Client: The target is bacterial acyl carrier protein: MADDIERKVIDLIARKKKLDPASVTLDSTFERLGVDSLDAADLLFTFEDDFGIVVPDEVATSMRSVGQVVDGLRRLLSTRAEAD

The starting antibody Fv, numbered sequentially along each chain, is: VH: EVQLQESGPSLVKPSQTLSLTCSVTGDSFTSGPISWIRKFPGNKLEYMGYIYHADLTVYHPSLKSRISITRDTSKNQYYLQLNSVTTEDTATYYCARRRLSYWGQGTSVTVSS VL: DIVLTQSPATLSVTPGDSVSLSCRASQSVDDELHWYQQKSHESPRLLIKYANMLASGIPSRFSGSGSGTDFTLSINSVETEDFGMYFCQQVELHPYTFGGGTKLEIK

Predicted structure:
Amino acid sequence: MADDIERKVIDLIARKKKLDPASVTLDSTFERLGVDSLDAADLLFTFEDDFGIVVPDEVATSMRSVGQVVDGLRRLLSTRAEAD
Amino acid sequence: EVQLQESGPSLVKPSQTLSLTCSVTGDSFTSGPISWIRKFPGNKLEYMGYIYHADLTVYHPSLKSRISITRDTSKNQYYLQLNSVTTEDTATYYCARRRLSYWGQGTSVTVSS
Amino acid sequence: DIVLTQSPATLSVTPGDSVSLSCRASQSVDDELHWYQQKSHESPRLLIKYANMLASGIPSRFSGSGSGTDFTLSINSVETEDFGMYFCQQVELHPYTFGGGTKLEIK
């Protein structure tokens, strides 16, 4: 399940930007990949839908790299319901 | 159980401003991007635009000069304002989460003198 | 703007028939195409996302296929609850656009 998150995020970003999935890594930044704010919004809609989560505004605006997206999604999926 | 409900006037005169509210309710859900879509007579759908994080807005280019989408996060409400309306703006207006199945019921707006 | 042309405009069928609805884009939208159903007196409902992925809660008799410019929504063994309007939407390029719709009606 955790490996599915990384693979799914990489595949979705590569599809959106028409990149070879092998060229997208956890260190890739949105700037380097050419992901603008419009692309990021579309990707977040996709992630919320596919993972069945809601990404808070504060979390979404802090994500600037593939690794940050993967880490953020993992945190939201693993501990959200019991943290309050 | 996220629910969206549009509200506003059903009749607006030409040259006036159309103002609609989308109220979002649910037990634990208070945020997320909201889109506005309208359906013209004759079943034509138009994606008007959306508002997302940090008040990022994206508008249909043909509407950009007269549309404004805003929000009040404390009330979990989203607003559509369309200036200088004409009879061509007569439509049913929906708010929605873009690719989720959560759409409001829609509100019918007629622009007529 | 990317124009989506849906055909036929109206499709009259008997419950139990299998049907295919067409959506053709004026330029490639890769797989960035969604399908919606709108029944009378209801809001639109997402059926298929990304050309071929069944949305949550949608019966398996619905399926989607295609990529690029030619897309198909298929309904295997139409049920009485399936009659209504069907729209495709592209999300490849802003402004996002919808097709003109196909009306599925009882024969």

Consultant: All the structures and binding effects here come from computation rather than measurement.

Client: The first trial has three heavy-chain replacements: Y to R at position 52, R to V at 99 and L to T at 100. What happens?

Consultant: Predicted affinity is lower, so the starting design remains the parent sequence. There, heavy Y52 rests against target A41 and L44, heavy R99 hydrogen-bonds to target D42, F45 and T46, and heavy L100 has no lasting contact. The variant cannot be placed reliably, so its contacts offer no explanation.

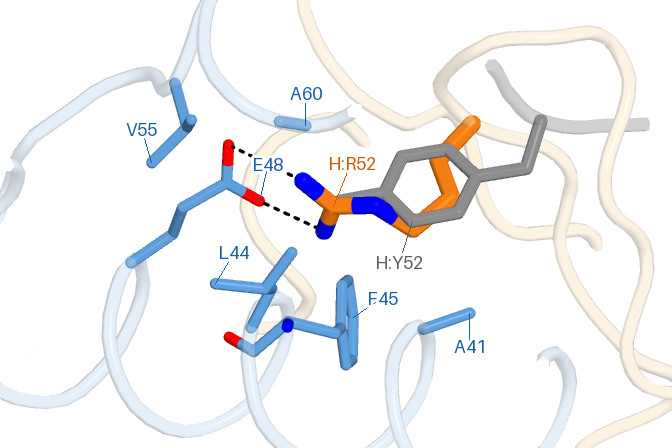
Heavy Y to R at position 52 near target A41, L44 and F45, with the old side chain gray, the new one orange and target residues blue. These views use one predicted model apiece and draw its polar contacts as dashes; the discussion ignores those that don't recur across predictions.

Client: What about heavy Y to E at position 52, L to V at 56 and V to E at 58?

Consultant: This design is less likely to bind, by the model, and is dropped. The original residues cover target A41, L44, S37 and L38, a largely nonpolar stretch of helix. Two carboxylates may suit it poorly, but the new binding arrangement is too uncertain to tell.

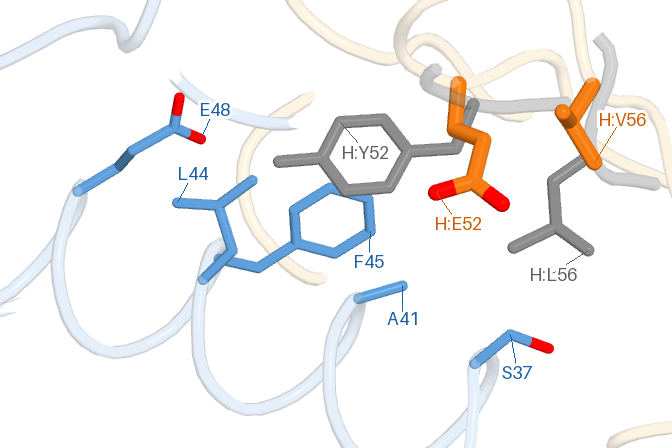
Heavy Y to E at position 52 and L to V at 56, with target S37, A41 and L44.

Client: Suppose we take heavy H to Y at position 53, heavy V to Y at 58 and light D to Y at 30.

Consultant: The trio is predicted to boost binding and becomes the parent sequence. Heavy Y53 gives up histidine's hydrogen bond to target D57 but still lies against D57, A60 and T61, and adds A41 and L44. Heavy Y58 touches target L38, as valine does. Light Y30 trades a salt bridge with target K18 for packing against R15, while light E92 gains a bridge to target K16. Broader coverage by the rings may help, though no single replacement can be credited.

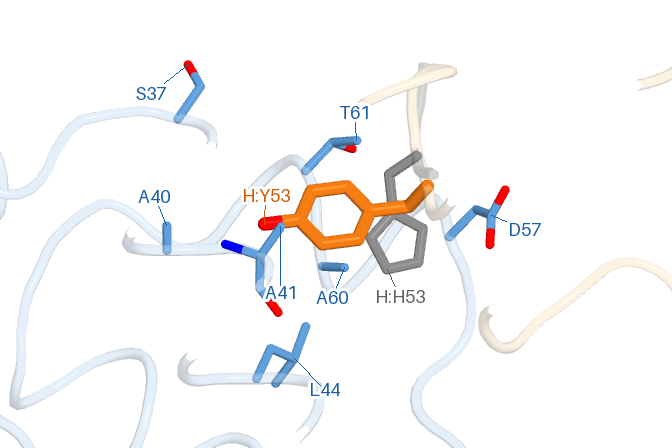
Heavy H to Y at position 53, with target A41, L44, D57, A60 and T61.

Client: And heavy L to I at position 56 alone?

Consultant: Predicted affinity is higher, and this replacement is carried forward. Leucine reaches only target S37, whereas isoleucine also meets L38 and A41. The two are the same size, but isoleucine branches nearer the backbone, which probably fits this helix surface better.

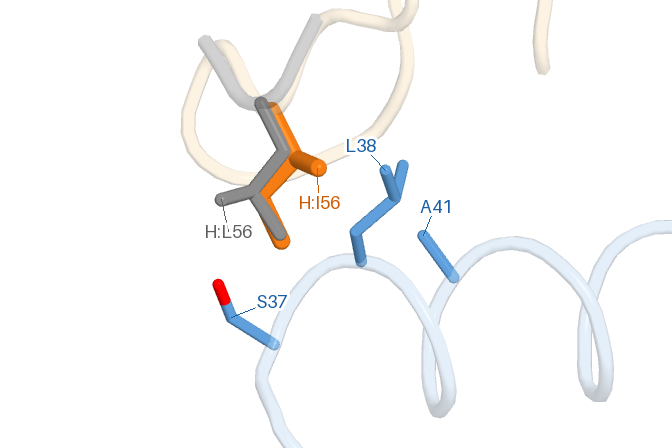
Heavy L to I at position 56, with target S37, L38 and A41.

Client: How does heavy R to M at position 99 do with light V to G at 91?

Consultant: They are about level with the parent sequence by the score, so neither is adopted. Heavy R99 now forms a salt bridge with target D49; methionine loses that pairing but lies against target F45 and D49. Light V91 only grazes target K16, while glycine hydrogen-bonds to it through the backbone. The gains and losses may cancel.

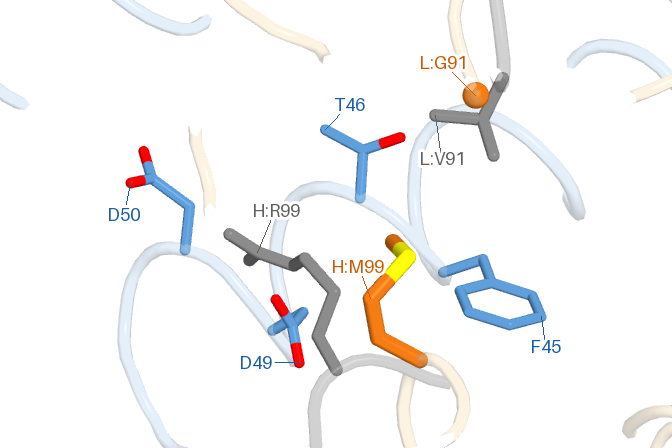
Heavy R to M at position 99 and light V to G at 91, with target F45, T46, D49 and D50.

Client: What comes of heavy Y to W at position 53, I to L at 56 and R to Y at 98?

Consultant: They are predicted to diminish binding sharply and are discarded. Heavy positions 53 and 56 both lose target A41, and position 98 stays marginal. Heavy Y50 and light H94 also lose their hydrogen bonds to target D42. The earlier comparison suggests that returning to leucine costs something, but the rest cannot be apportioned.

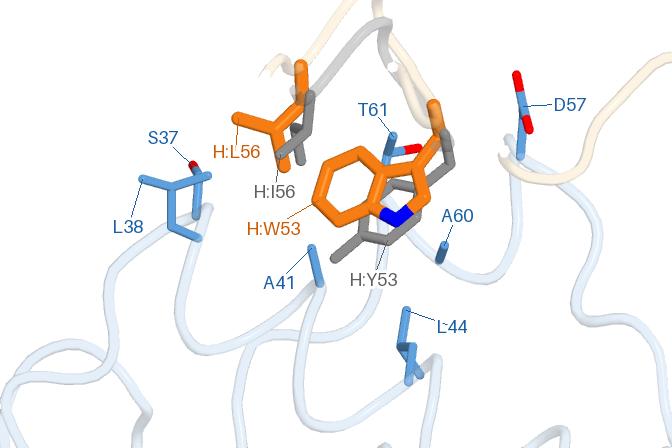
Heavy Y to W at position 53 and I to L at 56, with target S37, L38, A41, L44 and D57.

Client: Take heavy G to A at position 32, Y to K at 58 and R to K at 98.

Consultant: This version is far inferior by the score, so the parent sequence stands. Heavy positions 32 and 98 lose their already faint contacts. Heavy K58 leaves target L38 and merely brushes D42. Light H94 also loses target L38, and light Y96 its hydrogen bond to target D42. Uncovering that part of the helix is a plausible cause.

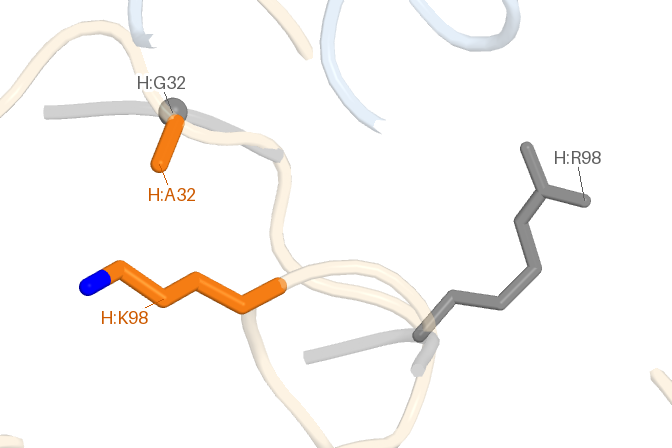
Heavy R to K at position 98 and G to A at 32, with the old binder laid onto the new pose and no target residue near enough to draw.

Client: What does heavy Y to L at position 52 do by itself?

Consultant: Predicted affinity is much lower, and tyrosine stays. Its ring lies against target A41, L44 and F45, and it hydrogen-bonds to target E48. Leucine touches A41, D42 and F45 but loses L44 and E48. Heavy Y53 picks up the E48 bond while losing target T61, and heavy R99 loses its salt bridge. Being nonpolar is apparently not enough here; tyrosine's reach and hydroxyl seem to matter.

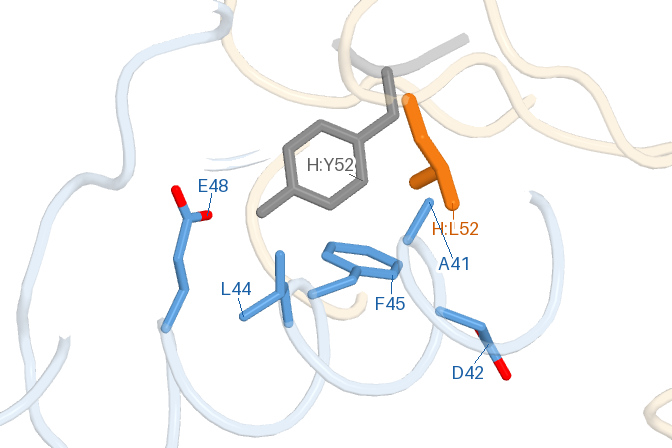
Heavy Y to L at position 52, with target A41, L44, F45 and E48.

Client: How about heavy F to S at position 29 with light Y to K at 50?

Consultant: This design is more likely to bind, by the model, and takes over as the parent sequence. Light Y50 lies against target T46, whereas lysine forms a salt bridge with target D50, suiting the acidic end of that helix. Heavy F29 has no consistent contact by now, and serine only skims target V54, but nearby heavy S31 gains a hydrogen bond to the backbone of target D57. Either replacement could be responsible.

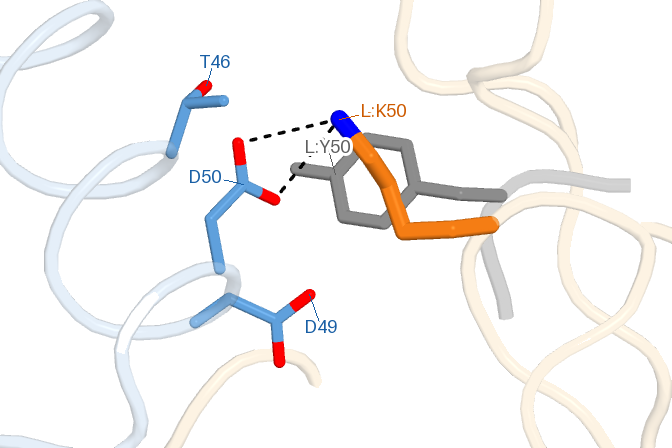
Light Y to K at position 50, with target T46, D49 and D50.

Client: And light Y to H at position 30?

Consultant: Predicted affinity is essentially unchanged, so tyrosine is retained. Both rings lie against target R15. Histidine adds a hydrogen bond to it, and light V91 gains a backbone bond to target K16. Such bonds may yield little because they displace bonds to water.

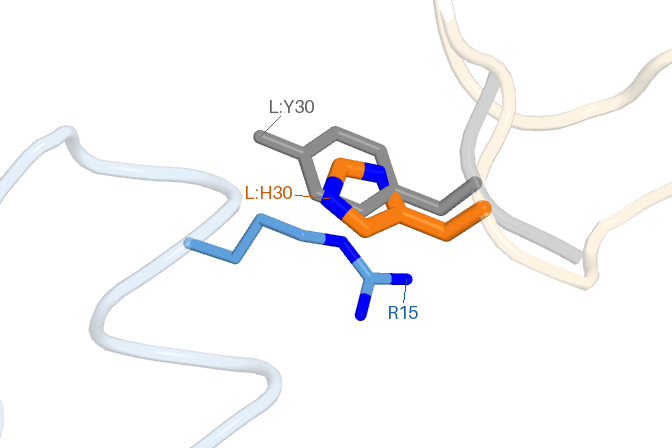
Light Y to H at position 30, beside target R15.

Client: What follows from heavy R to G at position 99?

Consultant: The design is about as likely to bind, by the model, and the parent sequence is kept. Arginine here lies against target F45 and D49 and hydrogen-bonds to T46, while glycine makes only faint contact. Light H34 gains a hydrogen bond to target D49, which may compensate. A side chain with several contacts can still be dispensable.

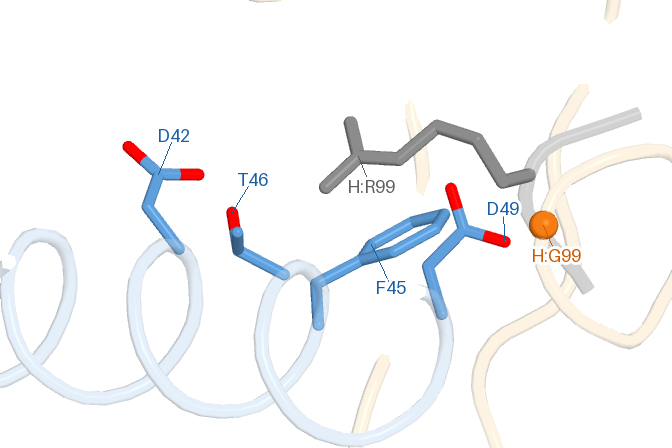
Heavy R to G at position 99, with target F45, T46 and D49.

Client: How does heavy S to F at position 35 fare?

Consultant: It is inferior by the score and is set aside. Serine scarcely reaches target F45, and phenylalanine packs against it, but heavy Y50 loses its hydrogen bond to the backbone of target D42. The added ring may crowd its neighbours.

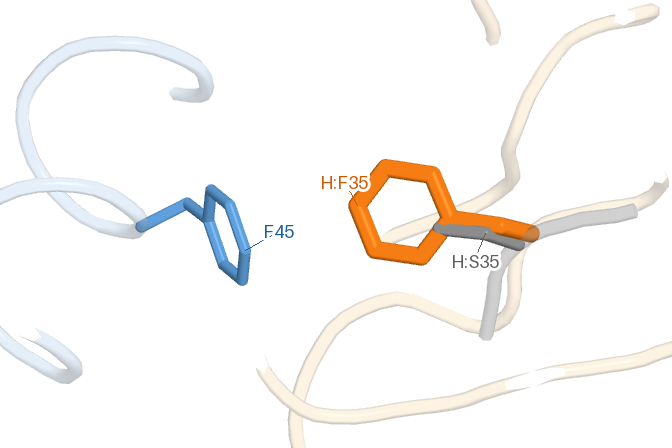
Heavy S to F at position 35, beside target F45.

Client: Consider heavy Y to H at position 50 with light Y to K at 30.

Consultant: The pair is far less likely to bind, by the model, and is not kept. Heavy Y50 hydrogen-bonds to target D42, including its backbone, and lies against F45; the shorter histidine hardly reaches D42. Light K30 still touches target R15 but puts two positive charges together. Three backbone hydrogen bonds also vanish elsewhere. Both replacements plausibly hurt, in unknown proportions.

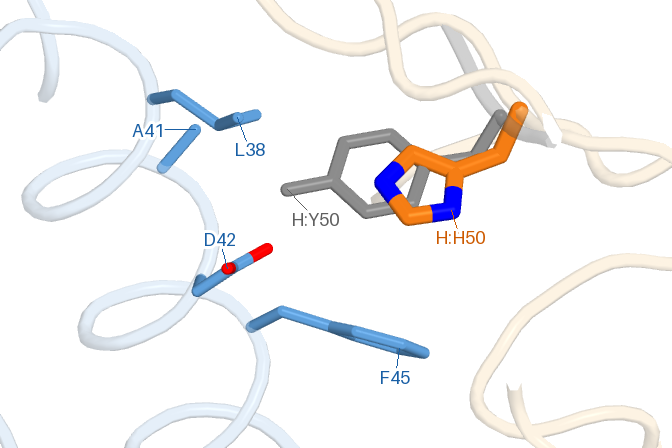
Heavy Y to H at position 50, with target A41, D42 and F45.

Client: What about heavy R to D at position 99 and light E to Y at 92?

Consultant: Together they are predicted to diminish binding, so both are dropped. Light E92 forms salt bridges with target R15 and K16, whereas tyrosine manages only hydrogen bonds involving backbone atoms. Heavy D99 loses arginine's contacts and brings negative charge near target D49. Since glycine is tolerated there, that charge or the lost bridges are likelier causes than the missing arginine.

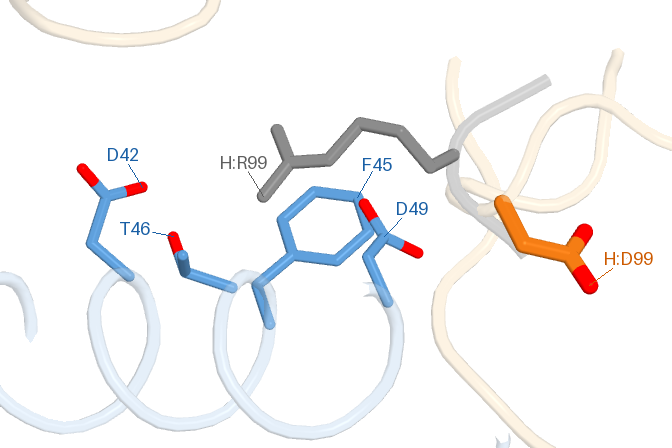
Heavy R to D at position 99, with target F45, T46 and D49.

Client: And heavy I to W at position 34?

Consultant: Predicted affinity is lower, and isoleucine remains. Neither residue keeps contact with the target, yet heavy Y50 loses its hydrogen bonds to target D42, and heavy S31 its bond to the target D57 backbone. The bulk probably acts indirectly, by shifting the binding loops.

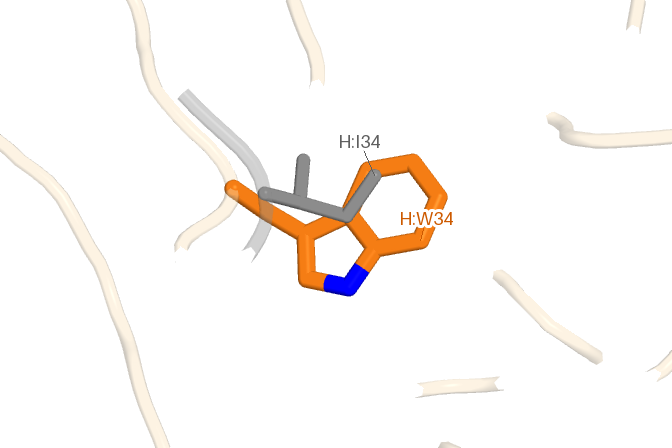
Heavy I to W at position 34, with no target residue near enough to draw.

Client: What happens with heavy P to W at position 33?

Consultant: It is predicted to diminish binding greatly and is left out. Proline sits against target F45. Tryptophan adds target A41, and heavy R98 gains a salt bridge to target E48, but the same bonds from heavy Y50 and S31 disappear. The large ring may force a fit that costs more than the new contacts return.

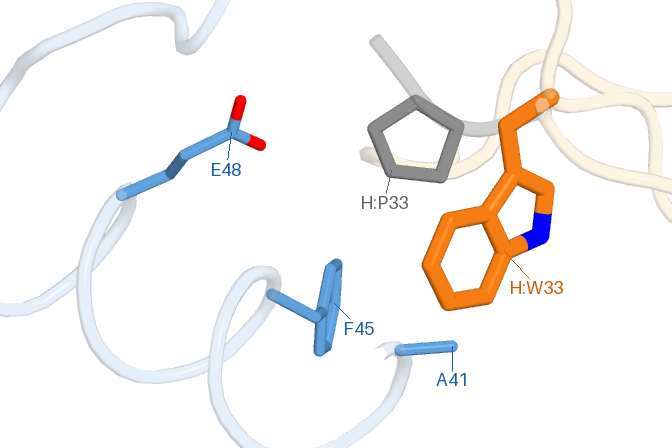
Heavy P to W at position 33, with target A41, F45 and E48.

Client: How about heavy Y to W at position 52?

Consultant: Tryptophan is inferior by the score, so tyrosine is kept. Both cover target A41, L44, F45 and E48, but tryptophan makes no hydrogen bond to E48. Heavy Y50 also loses its bonds to target D42, and heavy I56 loses target A41. As with leucine, the site seems to prefer tyrosine's particular shape and hydroxyl.

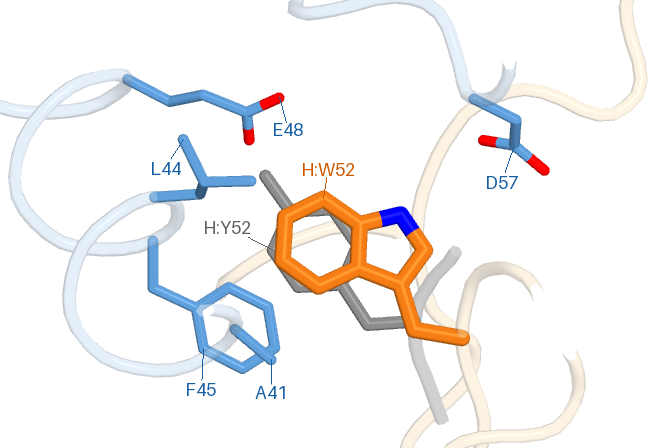
Heavy Y to W at position 52, with target A41, L44, F45 and E48.

Client: Which design comes out best overall?

Consultant: The current parent sequence, with much higher predicted affinity than the start and a confidently modelled interface. It carries heavy S29, Y53, I56 and Y58, and light Y30 and K50: VH: EVQLQESGPSLVKPSQTLSLTCSVTGDSSTSGPISWIRKFPGNKLEYMGYIYYADITYYHPSLKSRISITRDTSKNQYYLQLNSVTTEDTATYYCARRRLSYWGQGTSVTVSS VL: DIVLTQSPATLSVTPGDSVSLSCRASQSVYDELHWYQQKSHESPRLLIKKANMLASGIPSRFSGSGSGTDFTLSINSVETEDFGMYFCQQVELHPYTFGGGTKLEIK

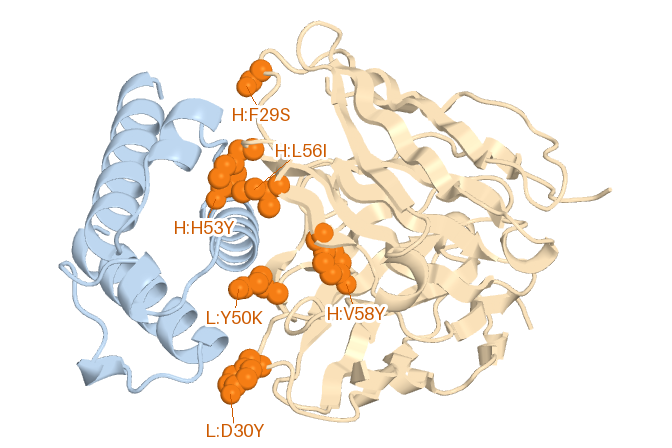
The final complex, with the target pale blue, the binder pale orange and side chains that differ from the start as orange spheres.

Client: So what does this target want from a binder?

Consultant: The predictions favor closely fitted side chains over the target helix from S37 to F45: tyrosines at heavy 50, 52, 53 and 58, branched isoleucine at heavy 56 and compact proline at heavy 33. They also favor hydrogen bonds to target D42, from heavy Y50 and light H94 and Y96, and to target E48, from heavy Y52.

Around that core, the preferred design matches charges: light K49 and K50 face target D49 and D50, heavy R71 faces target D57, and light E32 and E92 face the basic R15 and K16 patch of the target. Light 30 accepts tyrosine or histidine, and heavy 99 can do without its arginine.

The predictions argue against replacing heavy Y52, adding bulk at heavy 33 to 35 and, less directly, placing like charges together. Extra contacts tend not to pay when the hydrogen bonds to target D42 are lost.